Side-chain preferences of an antibody Fv against a helix-turn-helix domain-containing protein

The target, a helix-turn-helix domain-containing protein, has the sequence: MVANMTPTETPAPPTEGTVTEASNAFDIPKRSLHRAIERGMIPARKIGPLFVVDMEAARLYGEVFKARRALDAYTGRAGGDE

The starting Fv is: VH: QVQLVQSGAEVKKPGASVKVSCKASGYTFTFFTINWMRQAPGQGLEWMGRINPQNGETTYADKFQGRVTFTLDTSISTAYMELSRLRSDDTAVYYCARPDLFVIGALPYWGQGTLVTVSS VL: DVVMTQSPLSLPVTLGQPASISCRSSQSLVDSDGFRLLHWYLQKPGQSPQLLIYLYSHRASGVPDRFSGSGSGTDFTLKISRVEAEDVGVYYCMQDYQDSETFGQGTKLEIK

The predicted pose of the binder on its target:
Amino acid sequence: MVANMTPTETPAPPTEGTVTEASNAFDIPKRSLHRAIERGMIPARKIGPLFVVDMEAARLYGEVFKARRALDAYTGRAGGDE
Amino acid sequence: QVQLVQSGAEVKKPGASVKVSCKASGYTFTFFTINWMRQAPGQGLEWMGRINPQNGETTYADKFQGRVTFTLDTSISTAYMELSRLRSDDTAVYYCARPDLFVIGALPYWGQGTLVTVSS
Amino acid sequence: DVVMTQSPLSLPVTLGQPASISCRSSQSLVDSDGFRLLHWYLQKPGQSPQLLIYLYSHRASGVPDRFSGSGSGTDFTLKISRVEAEDVGVYYCMQDYQDSETFGQGTKLEIK
């Protein structure tokens, strides 16, 4: 009996989670994630009142967010008063 | 090698509509918004709005609300901008652009531009 | 809406000399996370705009280190330490703070 399965090249679907789940998992403020979704920086869809996001994209966004914030704090560029 | 390739130049009469296409390649089309800008001859850049290919949500600049429509064909990774009731002051180069995660919402990828000429 | 005001609108510069371009917003561009949501673009003659500086001070990939950005919540500056012939074009600041984004009027840099 010959198996007729050939591996497809279709990529695995992204793992999804709510904004609350992403916020908790990656230590990103919810407001930052909502802005990222609004600007189309993180793939997301709406299910009723909730946003569901691509968790790997949210993770990467979180690393960039924290790195930029830390760099600004280190160089004394953080803060917005005048 | 992210690329945004736009449709060719158009000549229209006042009162007509124009539809400009923006074909994306080199990335997953539904992961990022497509932003639309225009630039009248000798003038500055003007943001028209954006569309999110994941869910079809649009944001239109107030100036264009009611005259511009953004649409998608995700099967061919293409975004469209349609501007209706054209006037001579709609003569401009129209651009599509895409944000990126690593520049936190800035627009590093731009199409080549599409000249739309509206002449009576 | 946030109004973005650039100065000067025209900037003739001798090759090899520094240049400075100012951008002022009608309100603070600092978001709740402390980011200053102001980006700089260069449009060279006959080309599409290209990103130079994001988040007021960070150079985009491939941008030479003679370009630098600085600013406060409302006053932002783009500096070129030594202008080269390839720097000719129109420079735009853009606010990314509001849902409806806006550009400054542009500053045309020319070699005199």

The site is largely helical. Target R35 and R39 meet acidic residues of CDR-L3, while M41, L60, Y61 and V64 form a hydrophobic patch beneath CDR-H3. CDR-H1 covers the loop from G40 to P43, and CDR-L1 and CDR-L2 lie along the helical stretch from F65 to D72. Binder residues are marked VH or VL, unmarked residues belong to the target, and numbering is sequential along each chain. All structures and effects on binding are computed rather than measured.

1. If tested, VL D31Y should come out far ahead of the starting design. The CDR-L1 aspartate has no stable contact with the target, whereas tyrosine rests against R31 and R35, and nearby VL D33 gains a hydrogen bond to target S32. An aromatic ring plausibly suits these arginines, although shedding an unpaired charge may also contribute. This variant becomes the current lead.

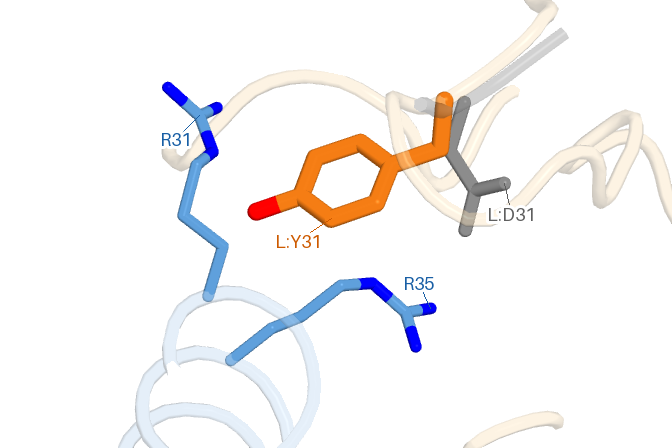
VL D31Y is shown with the old side chain in gray, the new one in orange, and target R31 and R35 in blue. Each close-up shows one of several predicted models, with close polar atoms joined by dashes; the text goes by what most predictions agree on, which may be fewer bonds.

2. Against the current lead, VH F32L + VL D33R likely loses heavily on binding. VH F32 only grazes G40 and M41, but VL D33 hydrogen-bonds to target S32 and R69 and contacts F65. The variant cannot be placed reliably, so repulsion between the new arginine and R69 remains a conjecture.

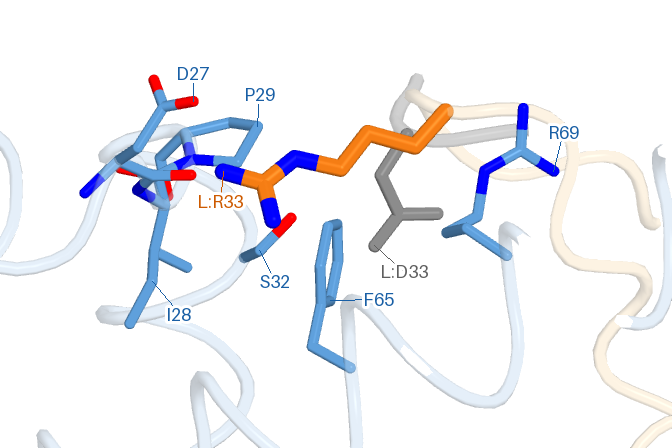
VL D33R is overlaid on the earlier design's pose, near target S32, F65 and R69.

3. The VH I104Y + VL L37W change is predicted to hurt binding severely. In the current lead, VH I104 sits against Y61 and V64, and VL L37 against R35. No dependable complex emerges with the larger aromatic side chains, either of which might crowd the interface.

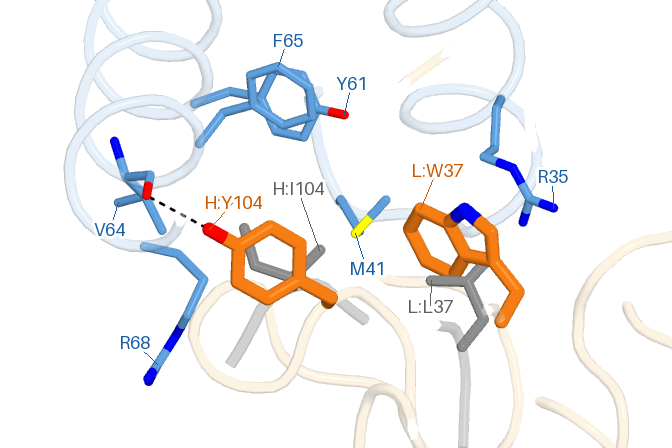
VH I104Y + VL L37W is shown with target R35, Y61 and V64.

4. In silico, the affinity of VH L101Y declines relative to the current lead. Leucine at this CDR-H3 position contacts M41, L60 and Y61; tyrosine exchanges L60 for V64, which VH I104 ceases to touch. New hydrogen bonds elsewhere do not compensate, suggesting that the patch accommodates a compact aliphatic group better than a phenol.

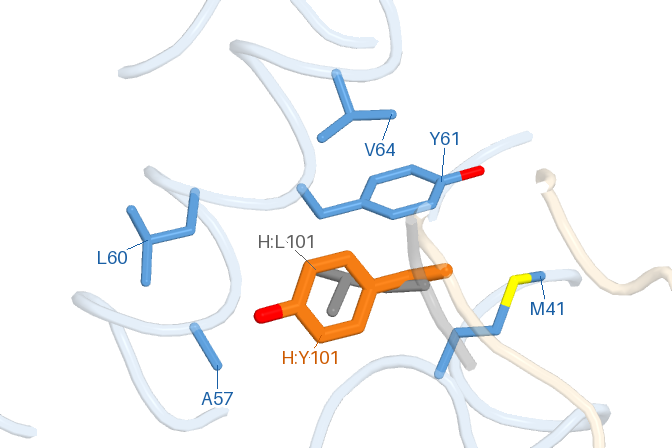
VH L101Y is shown with target M41, L60, Y61 and V64.

5. With VL F35L + VL D96S, the modelled binder greatly underperforms the current lead. The substitutions remove a ring spanning F65, R68 and R69 and a carboxylate that forms salt bridges with R35 and R39. Either loss could matter, and the variant's binding geometry is too uncertain to separate them.

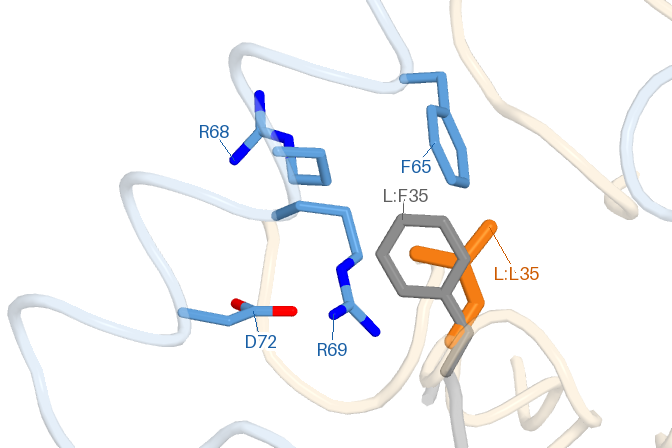
VL F35L is shown with target F65, R68 and R69.

6. One would expect VL Y31N + VL H58G to bind about as tightly as the current lead, which is retained. Asparagine only brushes R35, and glycine in CDR-L2 gives up the histidine's hydrogen bond to D72 and nearly all its packing against R68 and L71. Meanwhile, R68 trades its hydrogen bond with VL Y54 for bonds with VL L55 and VL S57. This rearrangement may offset the losses, or a neutral residue at VL 31 may provide much of the tyrosine's benefit.

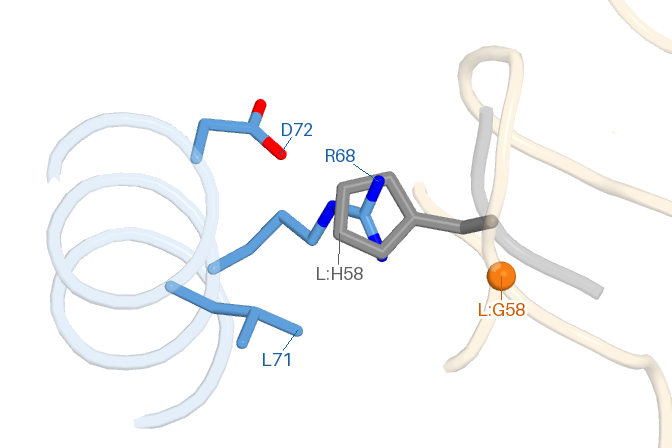
VL H58G is shown with target R68, L71 and D72.

7. If tested, VH D100G + VL S32T should fall far behind the current lead. The original residues make only glancing contact, with M41 and R31 respectively, and the variant has no trustworthy placement. The contacts do not explain the result, although glycine might loosen CDR-H3.

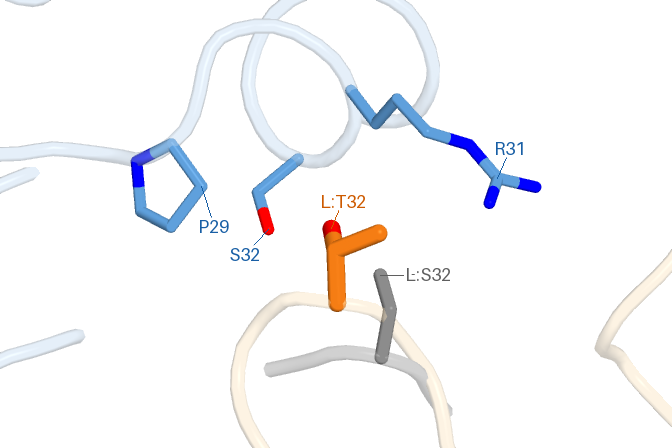
VL S32T is shown with target P29, R31 and S32.

8. VL G34Y + VL L37I likely loses to the current lead by a wide margin. VL G34 scarcely reaches R69, while VL L37 lies against R35. The variant's own contacts cannot be assigned, but replacing a glycine or introducing a β-branched residue could distort CDR-L1.

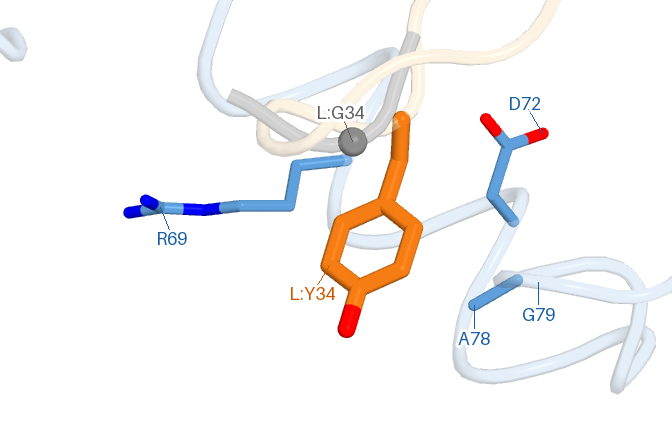
VL G34Y is shown with target R69, D72, A78 and G79.

9. The VL D96Q change sharply hurts predicted binding. Aspartate here pairs with both R35 and R39, and with glutamine the Fv finds no convincing position on the target. An amide can hydrogen-bond but cannot form salt bridges, so this isolated substitution points to a need for the short, charged side chain.

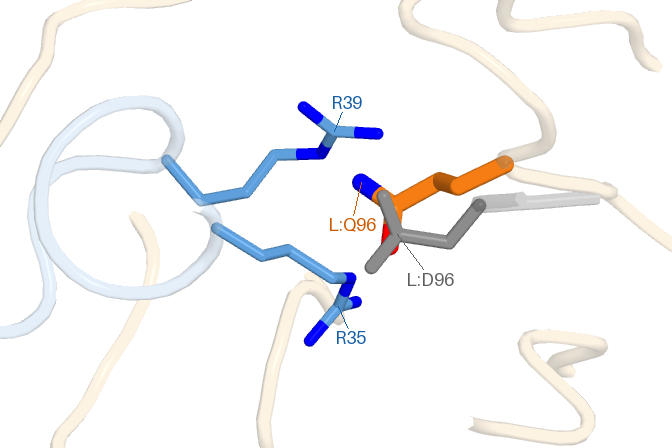
VL D96Q is overlaid on the earlier design's pose, beside target R35 and R39.

10. For VH R50L + VH L101R, computed affinity falls steeply relative to the current lead. VH R50 in CDR-H2 hydrogen-bonds to the E38 backbone and lies against R39 despite their like charges. Leucine cannot supply that side-chain bond, and arginine at VH 101 would bring charge to M41, L60 and Y61. Both explanations are tentative, since no reliable complex is obtained.

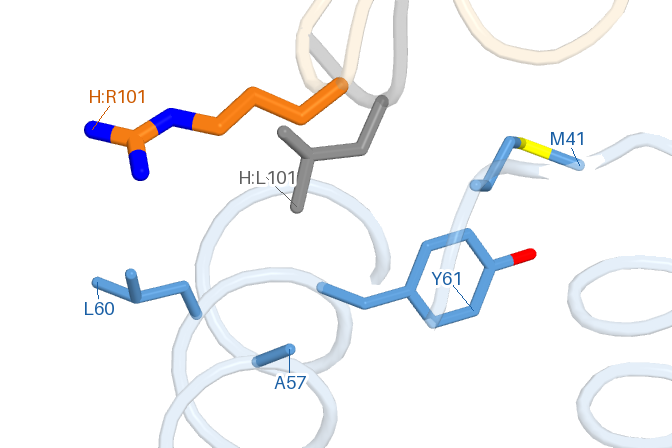
VH L101R is overlaid on the earlier design's pose, near target M41, L60 and Y61.

11. With VL F35I alone, the binder is predicted to perform far below the current lead. Isoleucine keeps the contact with F65 but misses R68 and R69, and VL D33 disengages from target S32 and F65. Hydrophobicity therefore seems insufficient; the broad phenyl ring probably matters for reaching across this helix.

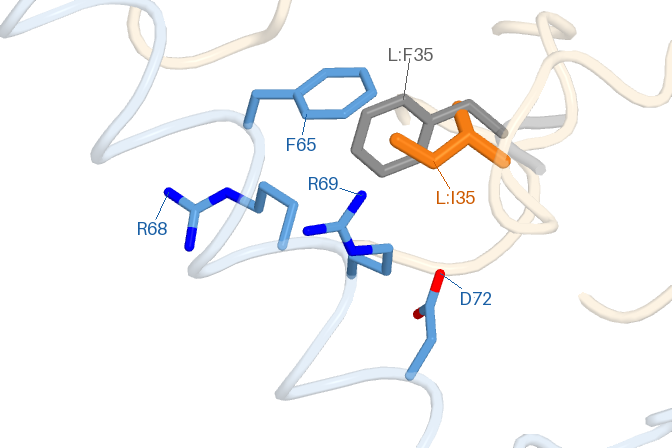
VL F35I is shown with target F65, R68 and R69.

12. One would expect VH I104L + VL S32M to bind more weakly than the current lead. Leucine retains Y61 and V64 and adds M41, F65 and R68, while methionine reaches P29, R31 and F65. However, VL D33 again loses target S32 and F65, and VH L101 loses M41. The added packing may come at the expense of neighbouring residues, though neither substitution is isolated.

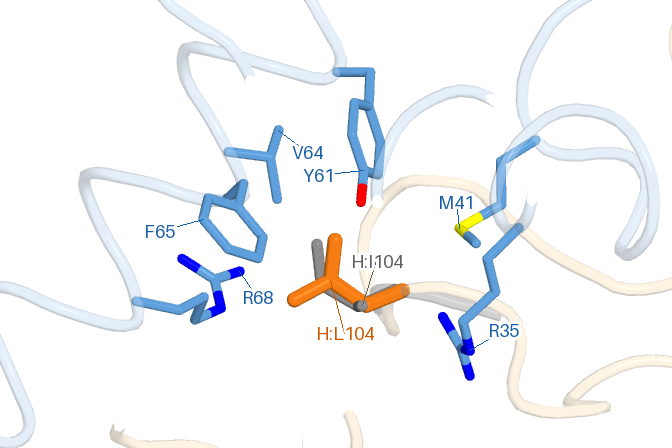
VH I104L is shown with target M41, Y61, V64, F65 and R68.

13. If tested, VH T33Y + VH L101I should come out ahead of the current lead. Threonine in CDR-H1 hydrogen-bonds to the R39 backbone; tyrosine instead bonds to the I37 backbone, lies along E38, R39 and G40, and makes a main-chain hydrogen bond with G40. Isoleucine stays against M41 and Y61 and shifts from L60 toward V64. Better coverage of either surface could explain the gain, and both substitutions join the current lead.

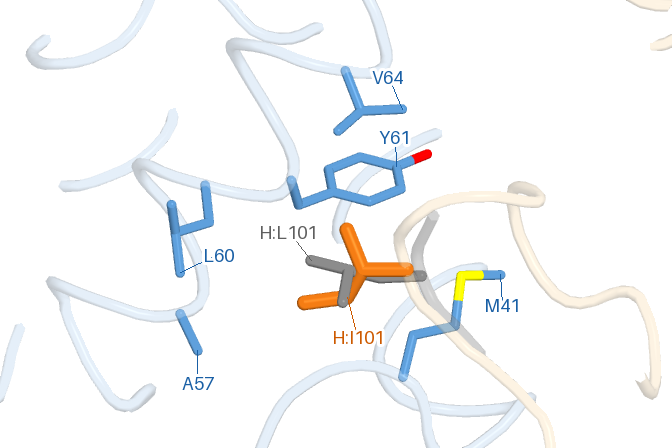
VH L101I is shown with target M41, L60, Y61 and V64.

14. Against the current lead, VH F31H + VH I104L likely wins on binding. Histidine contacts P43 as phenylalanine does, while leucine extends the packing at VH 104 from Y61 and V64 to F65 and R68. That reach may help, although the histidine's share is unknown. The result also casts suspicion on VL S32M in variant 12, albeit in a different background. Both new substitutions are carried forward.

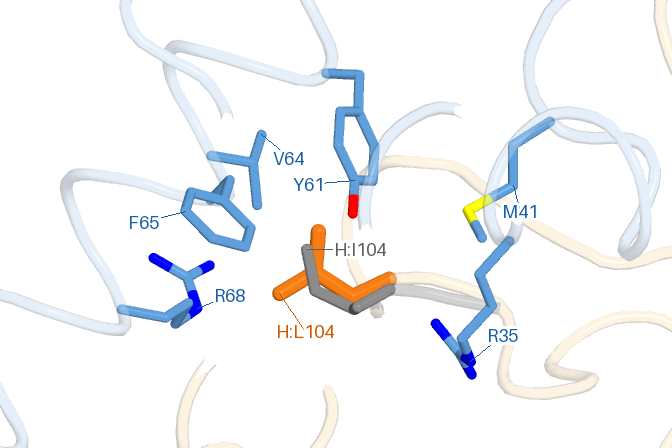
VH I104L is shown with target Y61, V64, F65 and R68.

15. The VL S32W + VL F35Q change is predicted to hurt binding. Tryptophan gains packing against P29 and R31, but glutamine only skims F65 and no longer covers R68 or R69. VL D33 also loses its hold on target S32 and F65. The pattern resembles variants 11 and 12, so either substitution could be responsible.

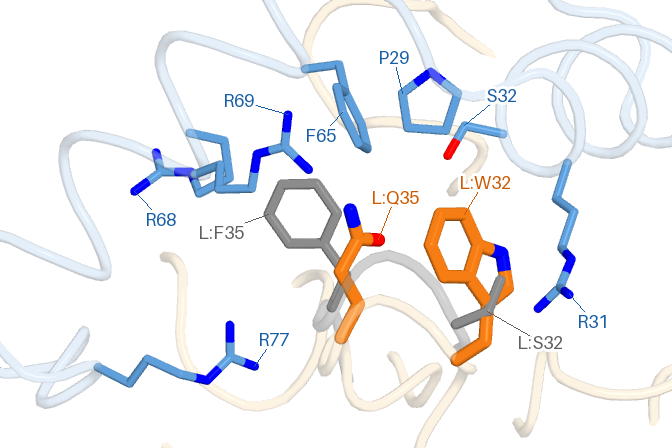
VL S32W + VL F35Q is shown with target P29, R31, F65, R68 and R69.

16. In silico, the affinity of VH F102I is on par with the current lead. Phenylalanine has only marginal contact with V64 and R68, whereas isoleucine settles against V64. The ring appears dispensable at this CDR-H3 position, but the substitution is not kept.

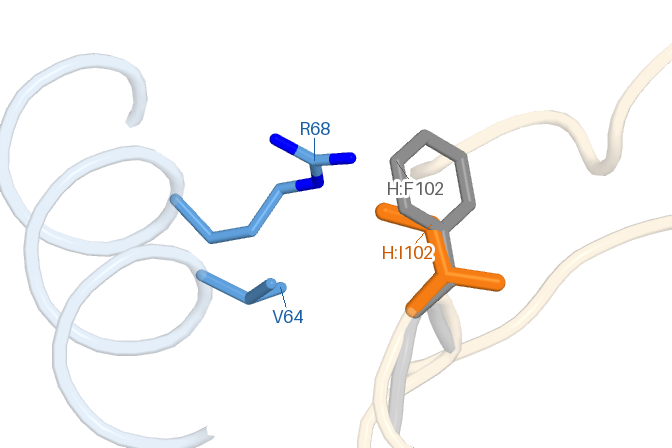
VH F102I is shown with target V64 and R68.

17. With VH I101W + VH F102Y, the modelled binder greatly underperforms the current lead. VH I101 now fits among M41, L60, Y61 and V64, while VH F102 is peripheral. The variant yields no credible bound arrangement. Crowding by tryptophan would agree with variant 4, though the added hydroxyl at VH 102 may also contribute.

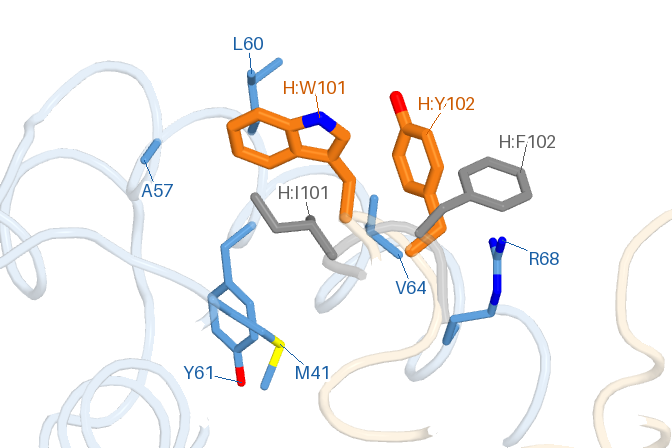
VH I101W + VH F102Y is overlaid on the earlier design's pose, near target M41, L60, Y61, V64 and R68.

The best design overall is variant 14, which combines VH F31H + VH T33Y + VH L101I + VH I104L + VL D31Y and is predicted to bind far better than the start. Its sequence is: VH: QVQLVQSGAEVKKPGASVKVSCKASGYTFTHFYINWMRQAPGQGLEWMGRINPQNGETTYADKFQGRVTFTLDTSISTAYMELSRLRSDDTAVYYCARPDIFVLGALPYWGQGTLVTVSS VL: DVVMTQSPLSLPVTLGQPASISCRSSQSLVYSDGFRLLHWYLQKPGQSPQLLIYLYSHRASGVPDRFSGSGSGTDFTLKISRVEAEDVGVYYCMQDYQDSETFGQGTKLEIK

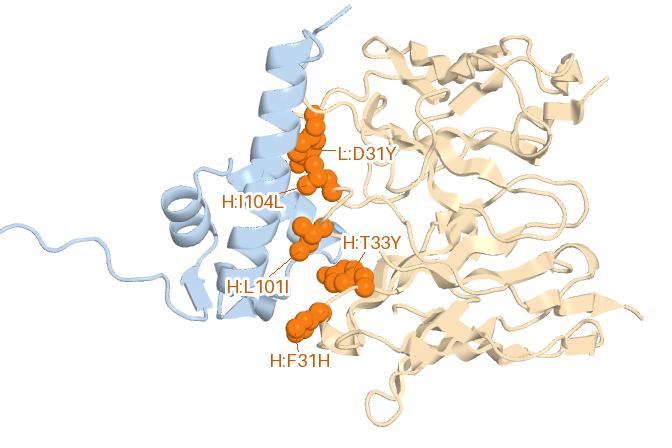
The final complex shows the target in pale blue, the binder in pale orange, and side chains that differ from the start as orange spheres.

The predictions favor a binder that meets R35 and R39 with acidic side chains, notably aspartate at VL 96, with VL D99 and VL E101 also pairing with R39. They favor phenylalanine at VL 35 across F65, R68 and R69, and tyrosine over aspartate at VL 31. The hydrophobic patch appears best served by branched aliphatic residues, isoleucine at VH 101 and leucine at VH 104, whose gains are seen only alongside VH Y33 and VH H31 respectively. VH 102 and possibly VL 58 allow more latitude.

The predictions disfavor neutralizing VL 96, removing the ring at VL 35, and placing a large aromatic residue at VH 101. On the weaker evidence of paired substitutions, they also caution against arginine at VH 101 or VL 33, enlarging VL S32, and replacing VH R50, VH D100, VL G34 or VL L37.